Interviewer: The starting design is an 86-residue minibinder against a Streptomyces recombinase family protein.

Target: MKPEHDALTCARASEGTTLALGPTPRGANHAPGLPQSGEPDSQPGARVVLYACHELGDPVATLRLLRTRALDRGWVVHAELYDLCPLAARSTQRPQWQLVMKLLTHGDAQAVLVLKEAQIELERRHQLEVRRRLEVVGAMAHFLLEPRRSRREVLGRGGG

Starting binder: EDISEAIKKLFEILIDFFDDDDFDEYDKDDEENVHFNYNKIQMAYPYLRKMFKKAKIKDEDLIELFFEALSDLEELLSKFKKKEKQ

How does it sit?

Designer: All structures and binding effects here are predictions, not experimental findings. The binder's fourth helix does most of the work: Phe67 rests against target Ala61, Thr62, Leu65 and Leu115, Glu74 hydrogen-bonds to target His54 and the following loop, and other acids pair with target Arg69, Lys116 and Arg151. Its first and third helices reach target Leu155 and Leu56, respectively.

Interviewer: How would you describe the impact of p.Phe67Ser/p.Glu68Tyr on binding?

Designer: Negative, most likely, with no reliable pose. Serine probably covers too little of Phe67's largely hydrophobic patch, and tyrosine cannot replace Glu68's salt bridge to target Arg151. Either could be responsible.

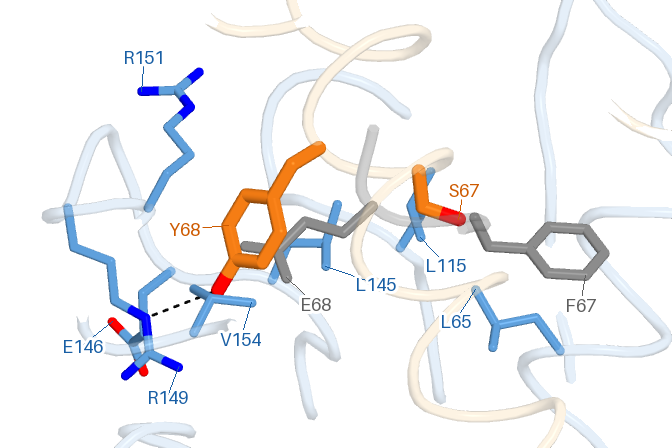
The p.Phe67Ser/p.Glu68Tyr swaps near target Leu65, Leu115 and Arg151, with old side chains gray, new ones orange and target residues blue. The close-ups each come from a single predicted structure, whose polar contacts are dashed; the text follows the consensus of the predictions, so the two can differ.

Interviewer: After p.Ile15Val/p.Glu75Leu, does it bind more or less avidly?

Designer: Less avidly, the prediction suggests, and its placement becomes uncertain. In the original, Ile15 touches target Leu155, while Glu75 lies against target Leu87, Ala118 and Leu122 and pairs with Lys116. The cause is unresolved.

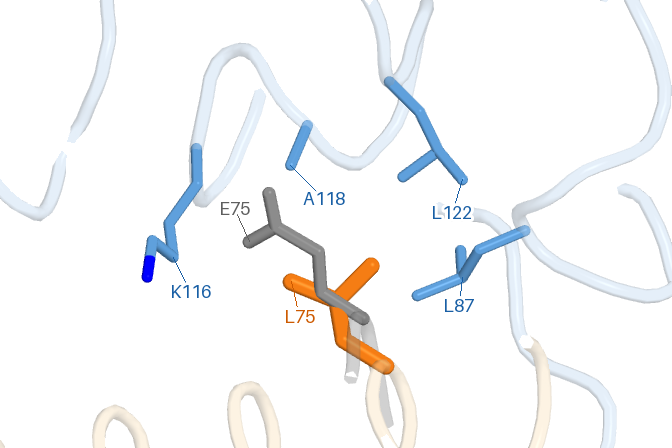
The p.Glu75Leu swap beside target Leu87, Lys116, Ala118 and Leu122.

Interviewer: Does the p.His35Phe/p.Ile63Leu mutant bind less or more avidly than the running best?

Designer: About equally, as modelled, so the original stays. Position 35 loses a faint touch on target Leu56, while Leu63 settles against target Leu65. Binder Tyr45 and Arg49 take over the target's Leu56 loop from Tyr38 and Gln42, apparently an even trade.

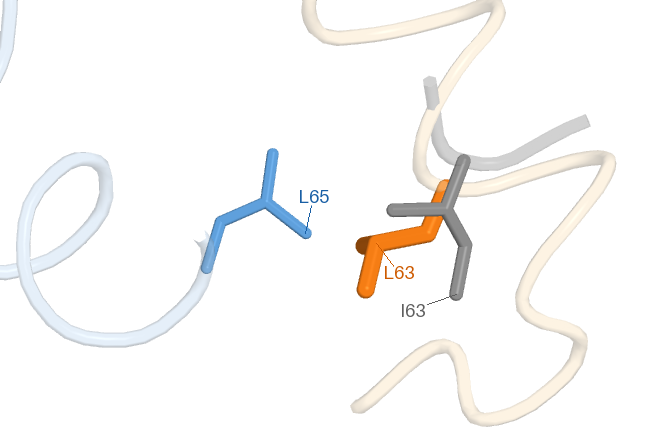
The p.Ile63Leu swap beside target Leu65.

Interviewer: Does p.Phe11Asp/p.Tyr38Phe/p.Glu74Ile make it bind better?

Designer: No, predicted binding is far worse, without a dependable pose. A charge replaces the ring against target Leu155, Tyr38 loses the hydroxyl that probably bonds to target Gly57, and isoleucine cannot make Glu74's hydrogen bonds.

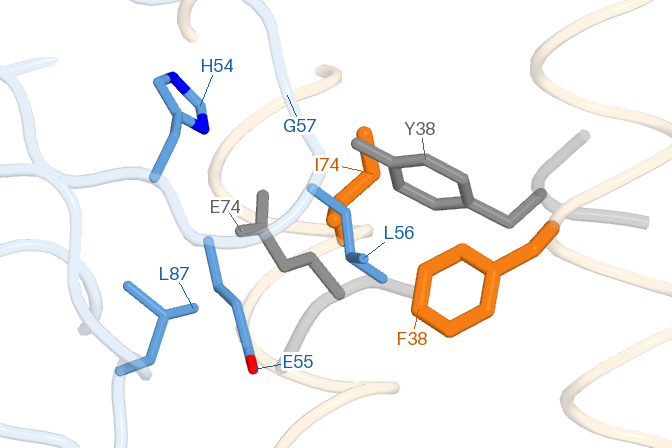
The p.Tyr38Phe/p.Glu74Ile swaps on the earlier pose, near target His54, Leu56 and Gly57.

Interviewer: What is the impact of p.Phe18Tyr/p.Glu74Ile?

Designer: Strongly negative, most likely; again no pose is convincing. Phe18, which lies against target Arg151, gains only a hydroxyl. I suspect the recurring loss of Glu74, whose carboxylate suits target His54 and the backbone of Glu55 and Leu56.

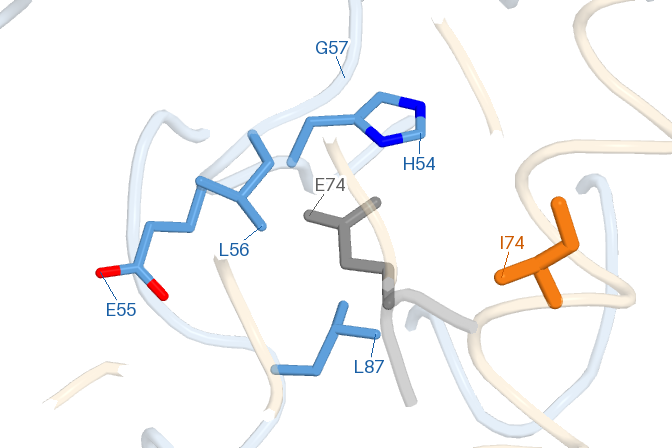
The p.Glu74Ile swap on the earlier pose, near target His54, Glu55 and Leu56.

Interviewer: With p.Leu65Tyr/p.Glu68Asp, is binding tighter or looser?

Designer: Much tighter by prediction, making this the running best. Tyr65 keeps the leucine's contact with target Arg151, and a ring may suit that flat, charged group. The shorter Asp68 pairs with target Lys116 instead of Arg151, still touching Leu145. The pose shifts, and binder Tyr45 and Arg49 take over the target's Leu56 loop. Neither swap earns sole credit.

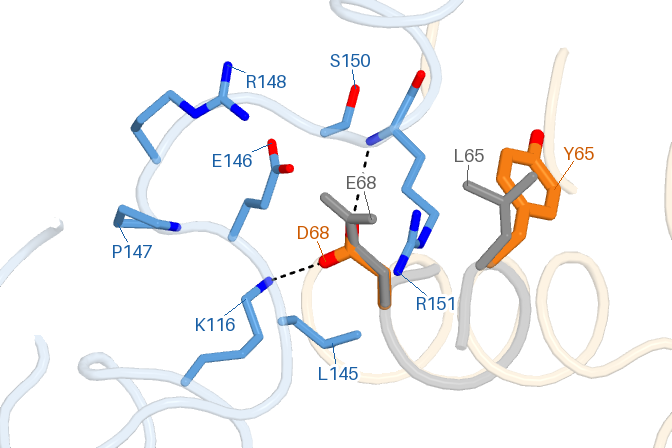
The p.Leu65Tyr/p.Glu68Asp swaps near target Lys116, Leu145 and Arg151.

Interviewer: How does p.Ile15Phe/p.Ser78Ala compare with the running best?

Designer: It is expected to bind far less avidly. Phe15 gains contact with target Arg151 and Leu155, but Ala78 drops serine's hydrogen bonds to the backbone of target Leu87 and Ala88, and binder Tyr45 and Arg49 release the target loop. Those losses may matter in this particular pose.

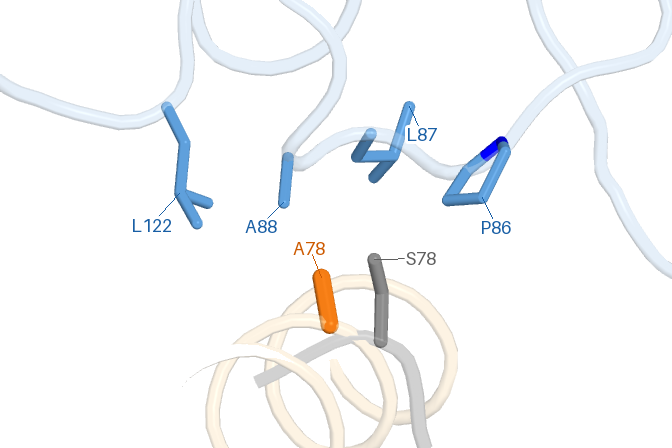
The p.Ser78Ala swap beside target Leu87 and Ala88.

Interviewer: Does p.Asp16Val/p.Phe67Ile improve binding?

Designer: Yes, computed binding goes up, and both swaps carry forward. Val16 gives up a salt bridge to target Arg152. Ile67 keeps target Ala61 and Leu65 and trades Thr62 for Leu115, so a branched hydrophobe seems to suffice. Binder Glu60 and Asp61 also gain salt bridges to target Arg69.

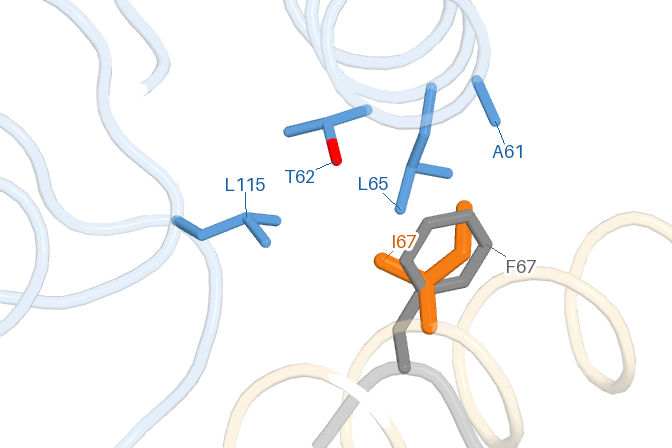
The p.Phe67Ile swap among target Ala61, Thr62, Leu65 and Leu115.

Interviewer: How would you describe the effect of p.Glu60Arg/p.Lys79Tyr?

Designer: Very negative, most likely. Arg60 pairs with target Asp72, but the pose shifts and binder positions 60 and 61 lose their bridges to target Arg69, seemingly the more valuable partner. Tyr79 also loses lysine's contact with target Leu122.

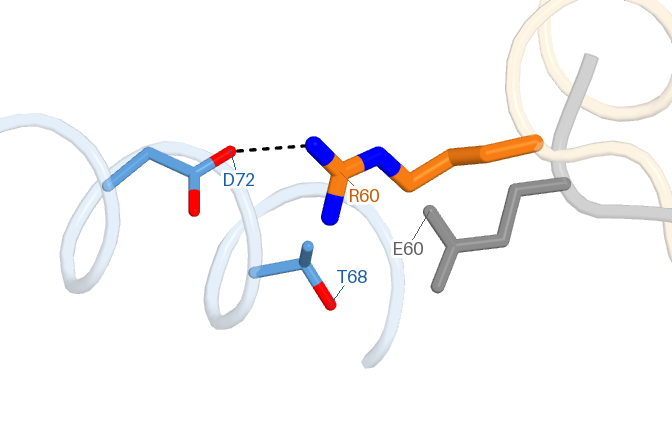
The p.Glu60Arg swap near target Thr68 and Asp72, with the old binder laid onto the new pose.

Interviewer: After p.Glu64Asp/p.Glu74Gln, is binding stronger or weaker?

Designer: Far weaker, the model suggests, with no trustworthy placement. Asp64 may be too short to pair with target Arg69 as Glu64 does. Gln74 keeps glutamate's length but lacks its charge, which may matter beside target His54 and the loop backbone.

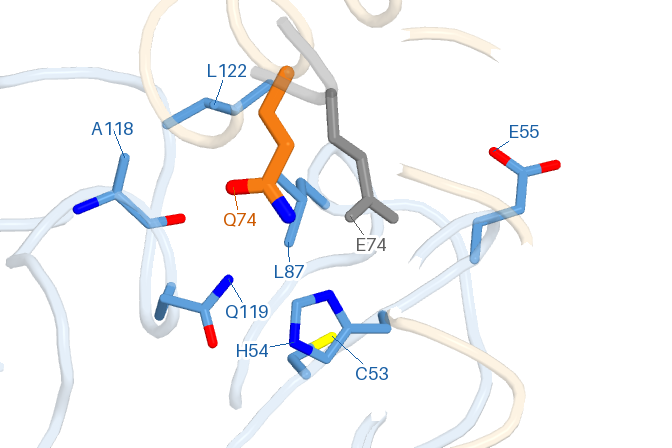
The p.Glu74Gln swap on the earlier pose, near target His54, Glu55 and Leu87.

Interviewer: Where does p.Asp19Glu/p.Glu74Ser stand against the running best?

Designer: Far below it in predicted binding, with no clear pose. Asp19 only grazes target Arg148 and Arg149, so suspicion falls on Ser74, which is neutral and probably too short to bond across the target loop.

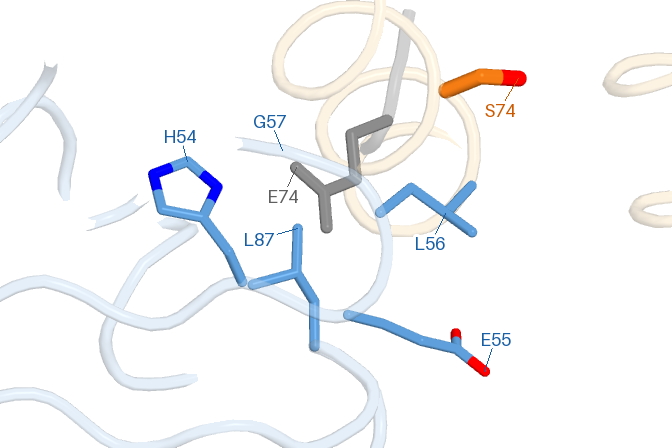
The p.Glu74Ser swap on the earlier pose, near target His54, Leu56 and Gly57.

Interviewer: Does p.Ile15Val/p.Ile67Lys bind better?

Designer: No, it is predicted to bind far worse and finds no reliable pose. Ile15 has no lasting target contact here. The likelier cause is lysine's charge among target Ala61, Leu65 and Leu115.

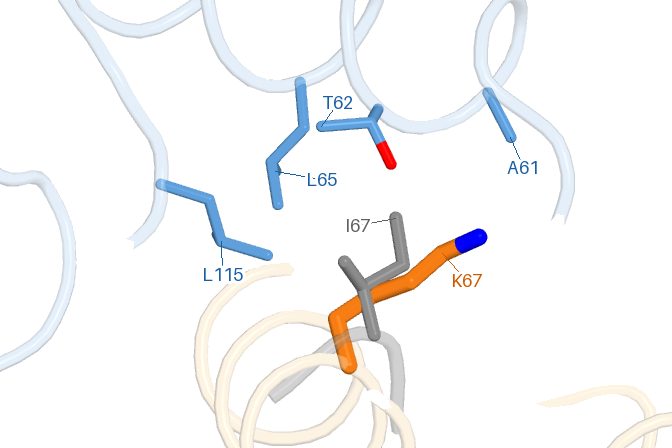
The p.Ile67Lys swap among target Ala61, Leu65 and Leu115.

Interviewer: What impact does p.Leu77Phe/p.Ser78Met have?

Designer: A large negative one, most likely, leaving the placement uncertain. Leu77 only brushes target Leu56, and Ser78 target Leu87 and Leu122. Bulkier side chains might crowd the interface, but such light contacts don't explain the result.

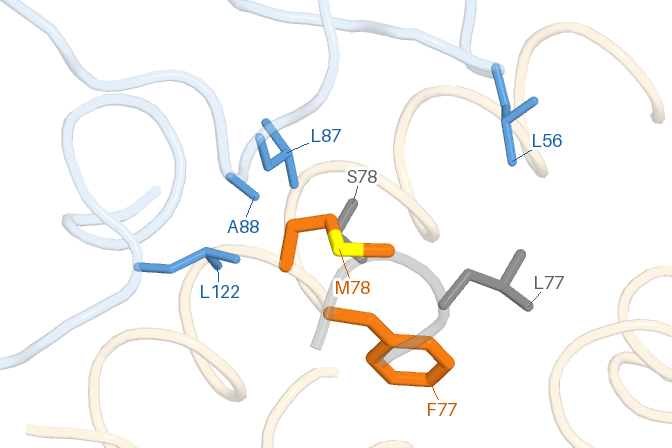
The p.Leu77Phe/p.Ser78Met swaps on the earlier pose, near target Leu56, Leu87 and Leu122.

Interviewer: After p.Glu5Pro/p.Ile15Phe/p.Glu75Ile, does it bind more or less avidly?

Designer: More avidly, by prediction, and this becomes the running best. Positions 5 and 15 have no lasting target contact before or after. Ile75 keeps target Ala118 and adds Lys116, perhaps along its hydrocarbon stem. As the pose shifts, binder Tyr45 and Arg49 gain target Gly57, and Ser78 meets target Leu87. The earlier Leu75 mutant fared worse, so hydrophobicity alone is no explanation.

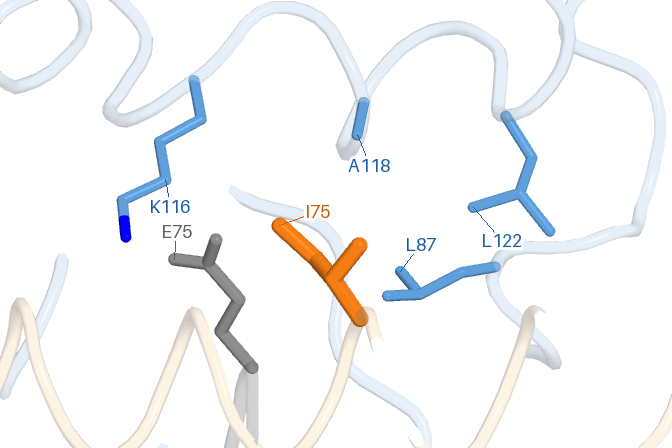
The p.Glu75Ile swap near target Lys116 and Ala118.

Interviewer: Is p.Lys54Glu/p.Lys79Ile a weaker or stronger binder than the running best?

Designer: About equal, as computed, so it is not kept. Binder position 54 makes no sustained target contact either way. Despite a shifted pose, Ile79 touches target Leu122 as lysine does, suggesting that this contact needs no charge.

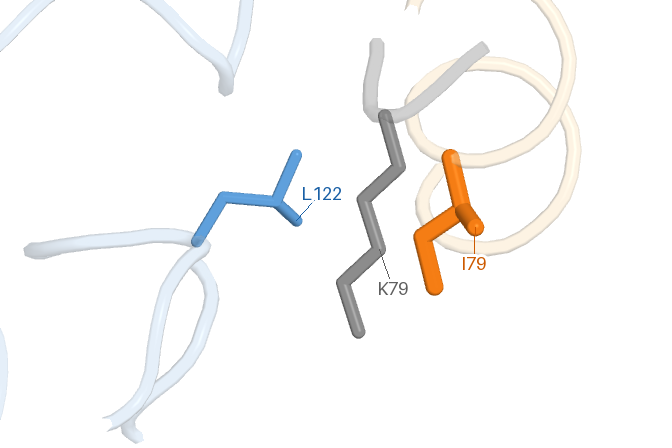
The p.Lys79Ile swap beside target Leu122.

Interviewer: Does binding go up with p.Glu60Asp/p.Ser71Lys/p.Leu77Val?

Designer: No, predicted binding falls sharply, with no convincing pose. Ser71 hydrogen-bonds to target Lys116, which a lysine would probably repel. Asp60 may fall short of Glu60's partner, target Arg69, while Val77 trims a residue that just skims target Leu56.

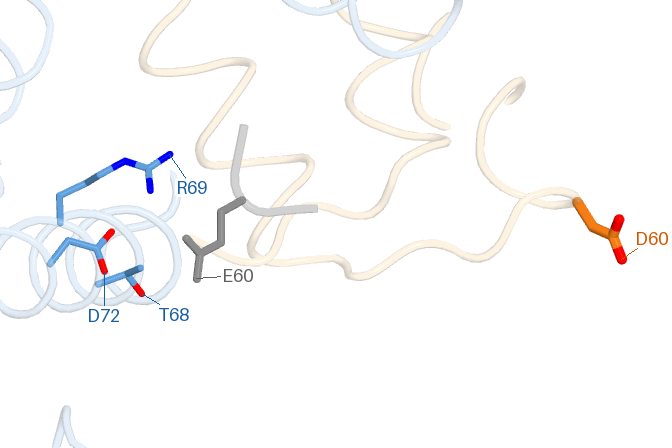
The p.Glu60Asp swap on the earlier pose, near target Thr68, Arg69 and Asp72.

Interviewer: How would you describe the impact of p.Ser78Ala/p.Lys82Val?

Designer: Negligible, most likely, so the running best stays. Ala78 keeps target Leu87 and adds Leu122, while Val82 gives up the salt bridge to target Glu123. Here Ser78 has no hydrogen bonds to the target to lose, which may be why alanine is tolerated.

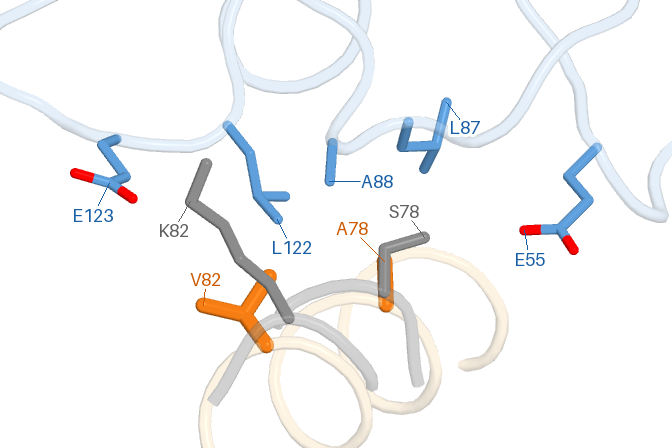
The p.Ser78Ala/p.Lys82Val swaps near target Leu87, Leu122 and Glu123.

Interviewer: Which design is best overall?

Designer: The one carrying p.Glu5Pro/p.Ile15Phe/p.Asp16Val/p.Leu65Tyr/p.Phe67Ile/p.Glu68Asp/p.Glu75Ile. It is predicted to bind far better than the start, with a confidently modelled interface.

Final binder: EDISPAIKKLFEILFVFFDDDDFDEYDKDDEENVHFNYNKIQMAYPYLRKMFKKAKIKDEDLIEYFIDALSDLEILLSKFKKKEKQ

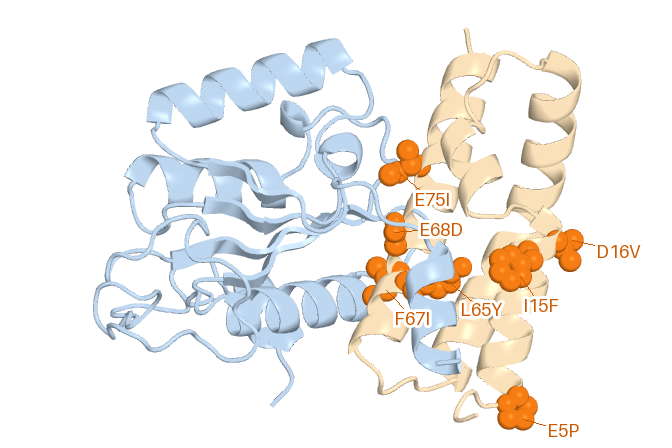
The final complex, with the target pale blue, the binder pale orange and side chains that differ from the start as orange spheres.

Interviewer: What does this target want from a binder?

Designer: The predictions favor a helix that combines acids with well-placed hydrophobes. Binder Glu74 bonds to target His54 and the backbone of Glu55 to Gly57, with Tyr45 and Arg49 holding the same loop. Position 67 wants a hydrophobe, such as isoleucine, against target Ala61, Leu65 and Leu115. Acids at binder 60, 61 and 64 meet target Arg69, and those at 68 and 72 meet Lys116. The favored design also sets Tyr65 against target Arg151, and Ser71 and Ile75 against target Lys116. Binder positions 79 and 82 look more forgiving.

The predictions argue against replacing Glu74, making position 67 polar, shortening Glu60 or Glu64, putting positive charge at 60 or 71, and adding bulk at 77 and 78. Every mutant combines swaps, so these individual preferences remain inferences.